# Nanobody substitutions at the interface with a Spirochaetales response regulatory domain-containing protein

Target, a response regulatory domain-containing protein from Spirochaetales: MKTIRNVLILVDEADTIKEVGRQLASYMAPVHVAIVDAADFAATDLLPADAYFLGCQEPHPARFCEVERVLKGINLAGRPCGLFTLSSKSAIEYLRSISQDAELAVFSEPLFFESLKPVDRAPKVKAWVHAVLGRS

Starting nanobody, numbered sequentially along the chain: QVQLVESGGGLVQVGGSLRLSCVVSGSIPSDYHIGWYRQAPGKRREMVADIYDSGTLVYAGSVKGRFTISRDNAKKTSYLQMNNVKPEDTGVYYCRLEDDDDYWGQGTQVTVSS

Computed backbone of the complex, before any changes:
Amino acid sequence: MKTIRNVLILVDEADTIKEVGRQLASYMAPVHVAIVDAADFAATDLLPADAYFLGCQEPHPARFCEVERVLKGINLAGRPCGLFTLSSKSAIEYLRSISQDAELAVFSEPLFFESLKPVDRAPKVKAWVHAVLGRS
Amino acid sequence: QVQLVESGGGLVQVGGSLRLSCVVSGSIPSDYHIGWYRQAPGKRREMVADIYDSGTLVYAGSVKGRFTISRDNAKKTSYLQMNNVKPEDTGVYYCRLEDDDDYWGQGTQVTVSS
């Protein structure tokens, strides 16, 4: 079994979500990360990844429609997945529902990063990323 | 203080290659990271690739597998190797150094012709 080498981070249009996506990447062990806006997602983005992070500010079915469609038709059983948002419980519920279709191993605790500055949220984000990926 | 200068842009045919360079001068913190961004006419500036001191590499999905970011710490230089370029790669490419402050270069134009 290989270590986690490739990570896919799916984001919505929000600058804060994209910023957190880059922050998540900064705390990972040396890995290759693709950050993909859900509006630009293609099924081939899933193929190389060993771990997944999905983030959005609010439920956005129109932007995530291709993500949802592809995840319903594929099995990614057991691959780690973390869900993140600013403060929206409904966003987490939405992301959980679509990621469960592919049998991703979704980490039980989502990340709510709220309106904190990057430096202030850094310990929380770092610990969370390690927890999501920690067995690899 | 800190200055960034991009070079290597120009005209390239679809499917071709270019190598961009970003030379950093001035006082640089030891744990900085370098990123490359691009902006097409009429569009927002978008992230292309980041390279971290840890060795982590980050790519936008649209360029992964075609572009490679690297750095040479001795020369204080970051490189963006662009292979198999497409028309949508046309734009001004900027390097960015992030620490407590944001530093941006002036940009280098890349134009992909069909």
């Amino acid at each position: 079994m290989k270590t986690i080498r490739n990570v896919l981070i799916l984001v919505d249009e929000a600058d804060t979500i994209k910023e957190v996506g880059r922050q998540l990447a900064s705390y990972m062990a040396p890995v290759h990360v693709a950050i993909v806006d859900a509006a630009d997602f293609a099924a081939t983005d899933l193929l190389p990844a060993d771990a997944y992070f999905l983030g959005c500010q609010e439920p956005h079915p129109a932007r995530f429609c291709e993500v949802e469609r592809v995840l319903k038709g594929i099995n990614l059983a057991g691959r780690p997945c973390g869900l993140f948002t600013l403060s929206s419980k409904s966003a987490i519920e939405y992301l959980r529902s679509i990621s469960q279709d592919a049998e991703l191993a979704v980490f039980s605790e989502p990340l709510f990063f709220e309106s904190l500055k990057p430096v202030d949220r850094a310990p929380k984000v770092k610990a969370w990323v390690h927890a999501v990926l920690g067995r690899s | 203080q800190v200055q960034l200068v991009e070079s290597g842009g120009g005209l390239v045919q679809v499917g071709g290659s270019l190598r961009l360079s970003c030379v950093v001068s001035g006082s640089i913190p030891s744990d900085y990271h370098i990123g490359w961004y691009r902006q097409a006419p009429g569009k927002r500036r978008e992230m292309v690739a980041d390279i971290y001191d840890s060795g982590t590499l980050v790519y936008a999905g649209s360029v992964k597998g075609r572009f490679t970011i690297s750095r040479d710490n001795a020369k204080k230089t970051s490189y963006l190797q662009m292979n198999n370029v497409k028309p949508e790669d046309t734009g001004v490419y900027y390097c960015r150094l992030e620490d407590d402050d944001d530093y941006w270069g002036q940009g280098t134009q890349v134009t992909v012709s069909s």

All structures were computer models, and the effects on binding were predicted from them rather than measured.

## S54M

The predicted effect of S54M on binding was a loss. Ser54, in the binder's CDR2, had only grazed target Met28 and Pro30, and the variant could not be placed on the target with confidence. Such marginal contacts did not explain the loss, and the starting design remained the template.

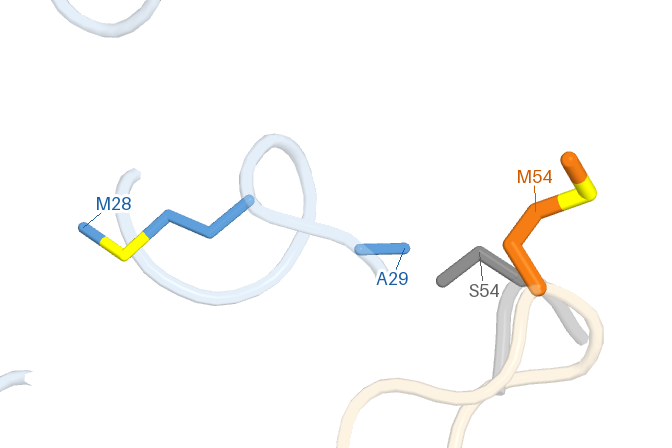
S54M near target Met28 and Ala29, with the old side chain in gray, the new one in orange and target residues in blue. In every panel, a dashed line is a polar contact in that particular model; the text counts only contacts that most of the models share.

## Y59F

Compared with the template, the binder carrying Y59F showed essentially no change in predicted affinity. Tyr59 in CDR2 formed backbone-to-backbone hydrogen bonds with Val33 and Ile35 of a target strand, and Phe59 kept them. The tyrosine hydroxyl therefore seemed dispensable. The template was unchanged.

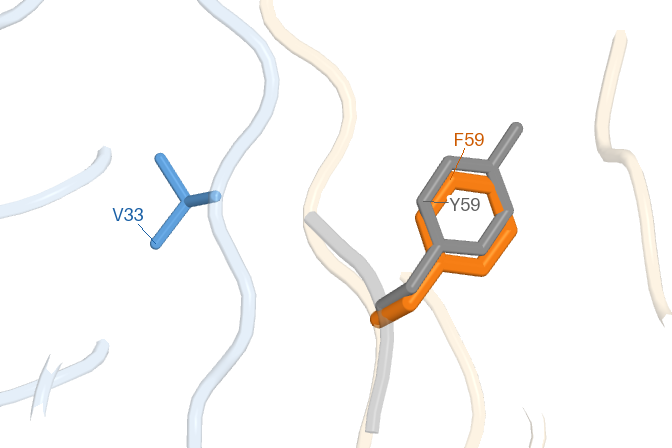
Y59F beside target Val33.

## T56S

The T56S substitution sharply reduced predicted affinity and was discarded. Thr56 in CDR2 had hydrogen-bonded to the backbone of target Met28 and Ala29 and packed against Val31 in the same loop. Serine keeps the hydroxyl but lacks the methyl group, and it gave no reliable binding mode, suggesting that a hydroxyl alone was insufficient here.

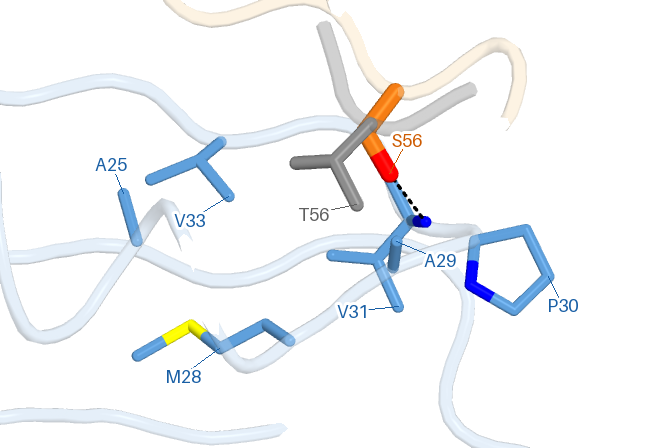
T56S among target Ala25, Met28, Ala29, Pro30, Val31 and Val33.

## V58I

Introduced into the template, V58I greatly loosened modelled binding. Val58 in CDR2 had rested on the hydrophobic side chains of target Val33 and Ile35. Isoleucine is only a methylene larger, yet the variant's placement became uncertain, possibly because the fit left little spare room. Valine was kept.

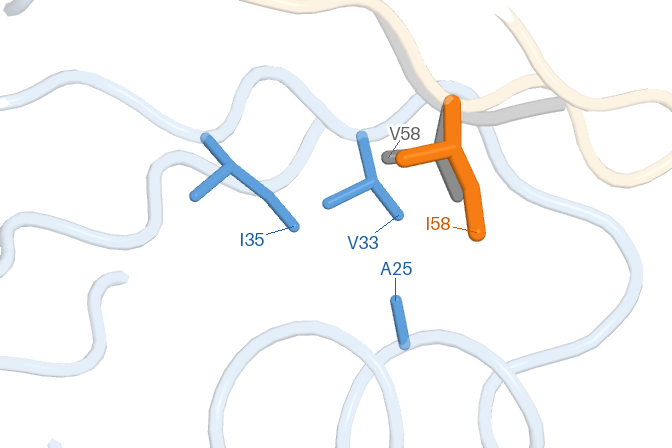
V58I with target Ala25, Val33 and Ile35.

## G55N

The predicted interaction between the target and the G55N variant suffered badly. Gly55 in CDR2 had made only glancing contact with target Pro30, and no dependable complex emerged with asparagine. The contacts offered no explanation, although glycine may have permitted a loop shape that other residues disfavor. The template stood.

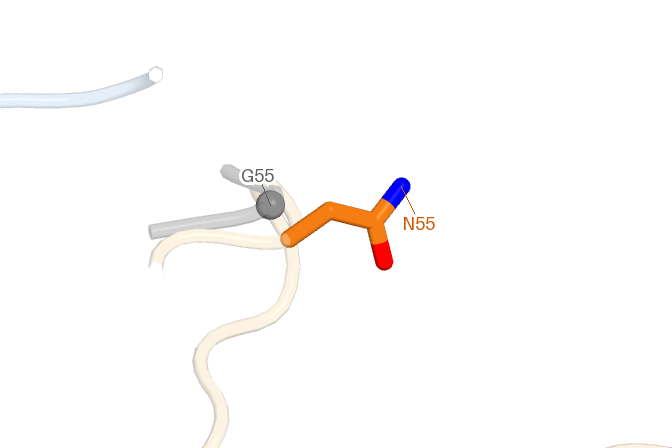
G55N, with no target residue close enough to be drawn.

## Y59D

In the presence of Y59D, modelled binding appeared enhanced. Asp59 preserved the backbone hydrogen bonds to target Val33 and Ile35 and added a hydrogen bond to His32. In the binder's framework, Lys64 exchanged packing on target Ala34 for a salt bridge with Asp45. A short hydrogen-bond acceptor apparently suited the neighboring histidine better than an aromatic ring did. This variant became the template.

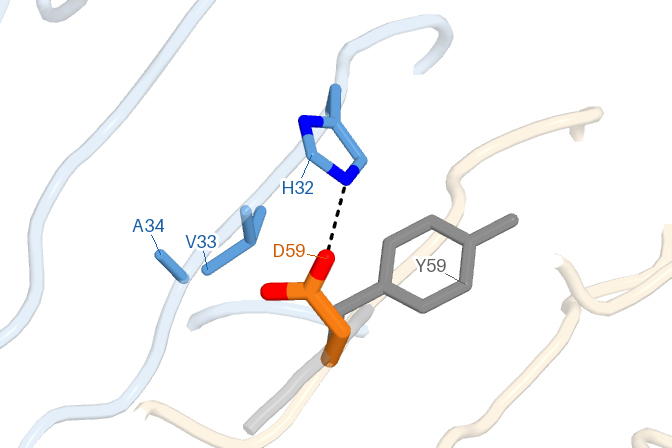
Y59D beside target His32, Val33 and Ala34.

## Y52M

The prediction for Y52M was no appreciable change in binding. Tyr52 in CDR2 had hydrogen-bonded to the backbone of target Arg22 and packed on Ser26, whereas Met52 lay against Ala25 and Ser26 of that helix. Binder Glu98 also came near the like-charged target Glu19. The new packing may have offset the lost bond and the repulsion. The substitution was not adopted.

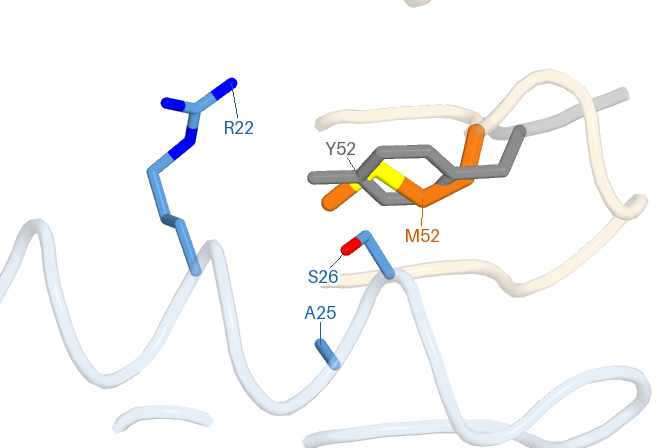
Y52M against target Arg22, Ala25 and Ser26.

## T56S on the Y59D template

Relative to the template, the binder carrying T56S showed a large loss of predicted affinity. Here Thr56 had hydrogen-bonded to the backbone of target Met28 and Val31, while also packing on Val31. Serine again left the binding mode unresolved, so Asp59 had not made it tolerable. Threonine stayed.

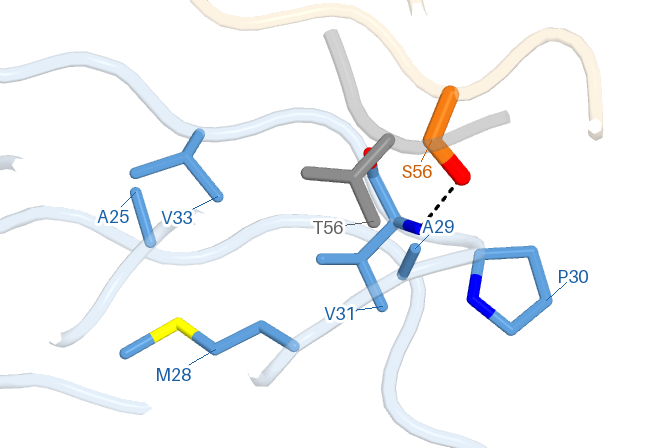
T56S near target Ala25, the Met28 to Val31 loop and Val33.

## D50E

The D50E substitution was roughly neutral for predicted affinity. Asp50 in CDR2 formed a salt bridge with target Arg22, which the longer glutamate retained while also packing against the arginine. Either acid seemed able to pair with this flexible side chain. The template kept Asp50.

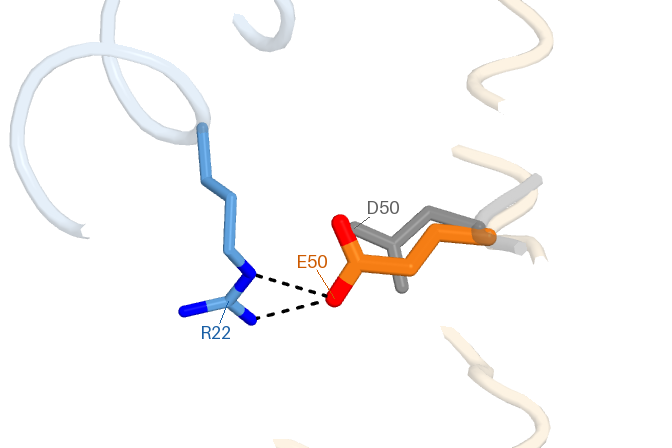
D50E facing target Arg22.

## S54M on the Y59D template

Placed in this template, S54M severely weakened predicted binding and was set aside. Ser54 had packed on target Ala29, and the methionine variant found no convincing position on the target. The longer side chain may have been hard to accommodate among the binder's existing CDR2 residues.

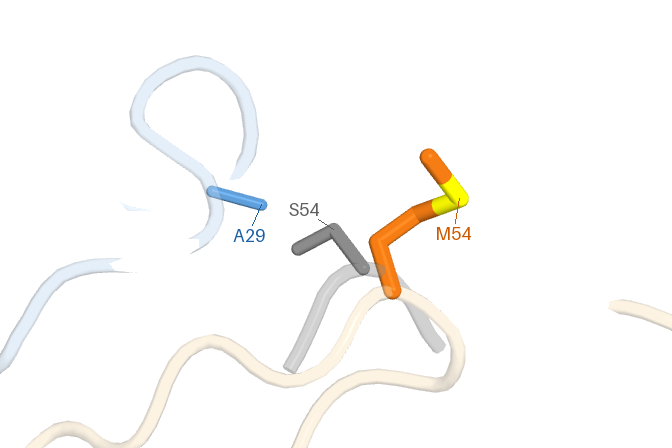
S54M beside target Ala29.

## D50P, S54N, L57R and D59N

The modelled interaction suffered heavily when D50P, S54N, L57R and D59N were combined, and no trustworthy complex was obtained. In the template, Asp50 paired with target Arg22, Ser54 touched Ala29 and Asp59 hydrogen-bonded to His32. Leu57 packed on His32 and shared backbone hydrogen bonds with Val31 and Val33. Proline removed a partner for the arginine and could have distorted CDR2, but no single substitution could be blamed. None was retained.

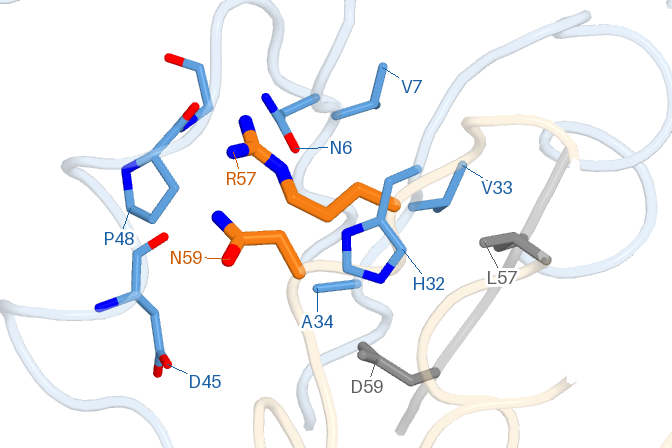
D59N and L57R, laid onto the template's pose, with target residues including His32, Val33, Ala34 and Asp45.

## D50H, S54F, L57M and R96W

With D50H, S54F, L57M and R96W present, predicted binding appeared greatly diminished. Replacing Arg96 in CDR3 removed a positive charge close to target Arg22, but replacing Asp50 removed a salt bridge to it. The residues that had packed on target Ala29 and His32 changed as well. The variant could not be positioned reliably, so the individual effects remained unknown, and the template was kept.

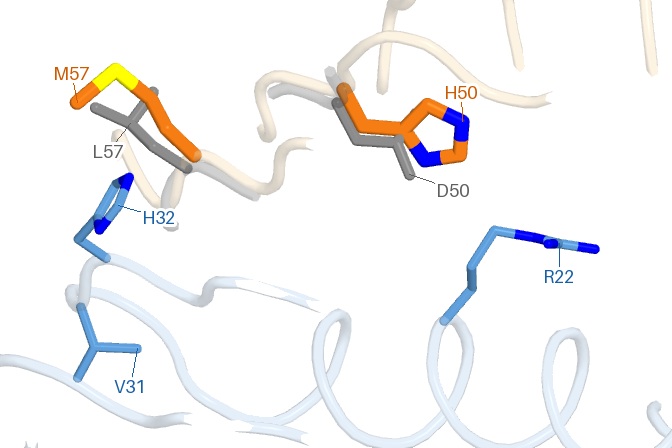
L57M and D50H with target Arg22, Val31 and His32.

## T56I

The computed outcome for T56I was a large loss of binding, with no well-defined complex. Isoleucine is branched like threonine, but it is bulkier and cannot form the side-chain hydrogen bonds that Thr56 made to the backbone of target Met28 and Val31. Crowding against this loop was a plausible cause. The substitution was dropped.

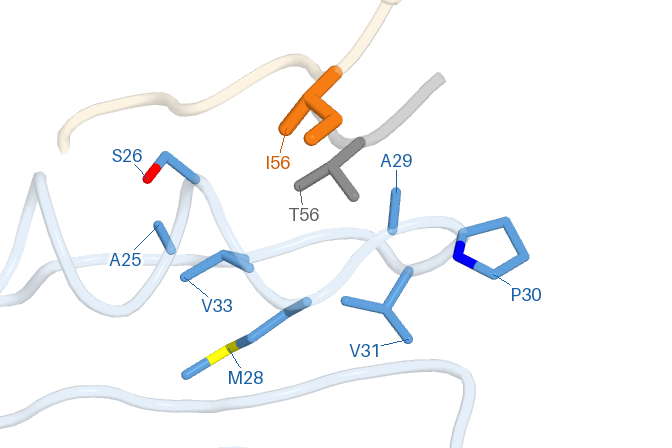
T56I among target Ala25, Ser26, the Met28 to Val31 loop and Val33.

## D31T, D50E, Y52M and S54M

Compared with the template, the binder carrying D31T, D50E, Y52M and S54M gained predicted affinity. Position 31 in CDR1 made no stable target contact before or after. Glu50 maintained the salt bridge to target Arg22, Met52 gave up tyrosine's hydrogen bond and packed on Arg22 and Ser26, and Met54 brushed Ser26 and Ala29. Binder Thr56 gained packing on target Val33 but lost its hydrogen bond to Val31, and the salt bridge from binder Lys64 to target Asp45 disappeared.

Individually, D50E and Y52M had been neutral and S54M unfavorable, so the gain could be credited only to the set. Replacing Tyr52 may have let the loop accommodate Met54, but no variant isolated that pairing. All four substitutions entered the template.

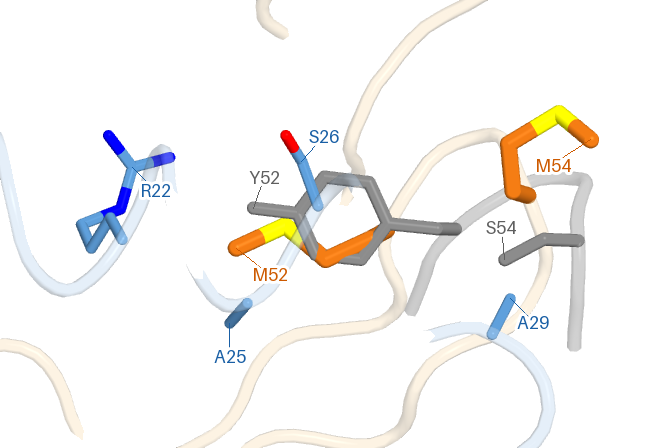
Y52M and S54M with target Arg22, Ala25, Ser26 and Ala29.

## T56A

The T56A substitution enhanced predicted affinity and was carried forward. In this template, Thr56 had hydrogen-bonded to the backbone of target Ala25 and Ala29 and packed on Ala29, Val31 and Val33. Ala56 instead packed on Met28, while binder Met54 gained contact with target Tyr27 and Glu50 packed on Arg22.

A small nonpolar residue may have let CDR2 settle differently against the target, making the hydroxyl unnecessary. Serine and isoleucine had been tested only in earlier templates, so the preference could depend on the surrounding substitutions.

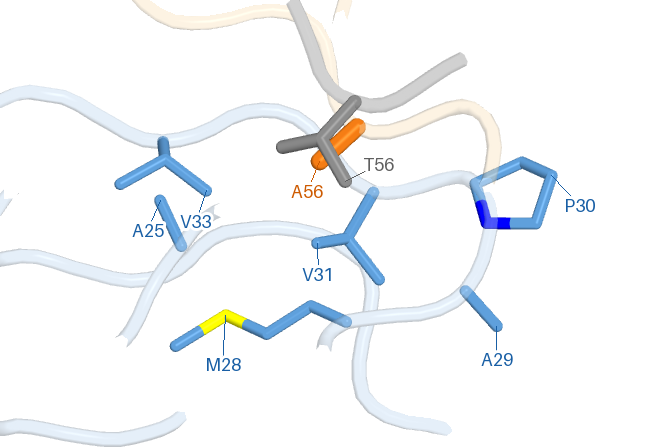
T56A with target Ala25, Met28, Ala29, Pro30, Val31 and Val33.

## G55F

Built into the template, G55F loosened modelled binding considerably and was not kept. Gly55 had skimmed the target loop from Met28 to Val31, and phenylalanine yielded no credible arrangement of the complex. Together with G55N, this suggested a need for glycine's flexibility or its lack of a side chain.

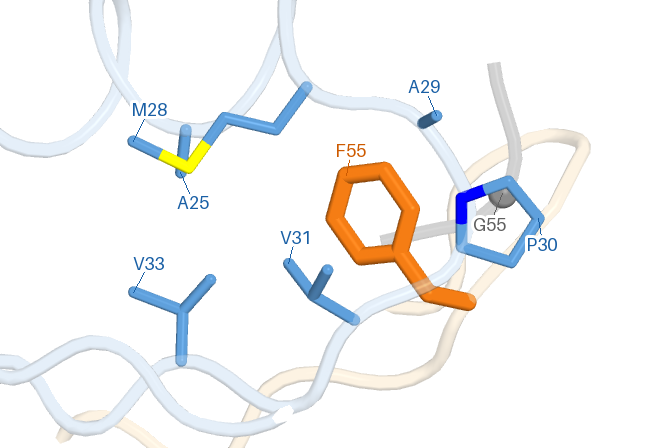
G55F, laid onto the template's pose, near target Ala25, the Met28 to Val31 loop and Val33.

## M54W, A56I, L57Y and E98W

The predicted interaction with the variant carrying M54W, A56I, L57Y and E98W suffered greatly, and its placement was uncertain. Met54 had packed on target Tyr27 and Lys126, Ala56 had touched Met28, and Leu57 had paired with the backbone of Val31 and Val33. Glu98 in CDR3 had formed a salt bridge with target Arg22. Added bulk and the loss of that charge were both plausible causes, but they could not be separated. The template was unchanged.

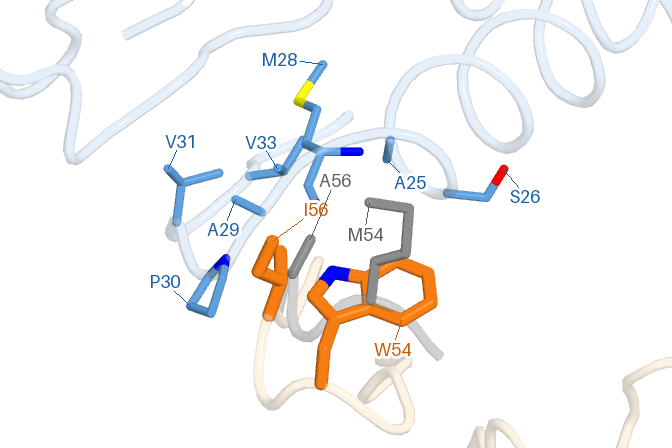
M54W and A56I, laid onto the template's pose, with target Ala25, Ser26, the Met28 to Val31 loop and Val33.

## Resulting design

The best design carried D31T, D50E, Y52M, S54M, T56A and Y59D. Its interface was modelled with confidence, and its predicted binding was far better than that of the starting nanobody.

Its sequence was: QVQLVESGGGLVQVGGSLRLSCVVSGSIPSTYHIGWYRQAPGKRREMVAEIMDMGALVDAGSVKGRFTISRDNAKKTSYLQMNNVKPEDTGVYYCRLEDDDDYWGQGTQVTVSS

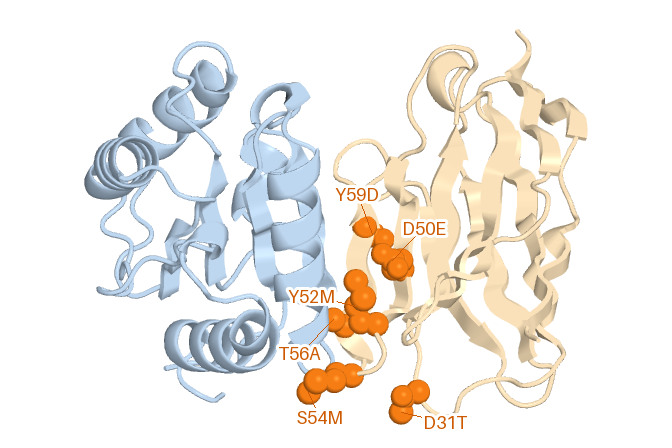
The whole complex, with the target in pale blue, the binder in pale orange and side chains that differ from the start as orange spheres.

## What the predictions favored

The predictions favored a binder that paired its backbone with the target's Val31 to Ile35 segment, through Leu57, Asp59 and Gly61. Along this segment, valine at binder position 58 fitted against target Val33 and Ile35, and aspartate at 59 served target His32 better than tyrosine did.

Target Arg22 was the polar focus. It was met by an acid at binder position 50, either aspartate or glutamate, and by Glu98 and framework Tyr37, although binder Arg96 remained close by. Framework Arg44 formed a salt bridge with target Asp15.

Against the target's Ala25 to Met28 surface, the favored combination was methionine at binder positions 52 and 54 with alanine at 56. Met54 was disfavored when introduced alone, and Ala56 was tested only after both methionines were in place.

The predictions argued against replacing binder Gly55, enlarging Val58 to isoleucine, or putting serine or isoleucine at 56. Every variant that removed an acidic partner of target Arg22 also fared poorly, though always alongside other substitutions.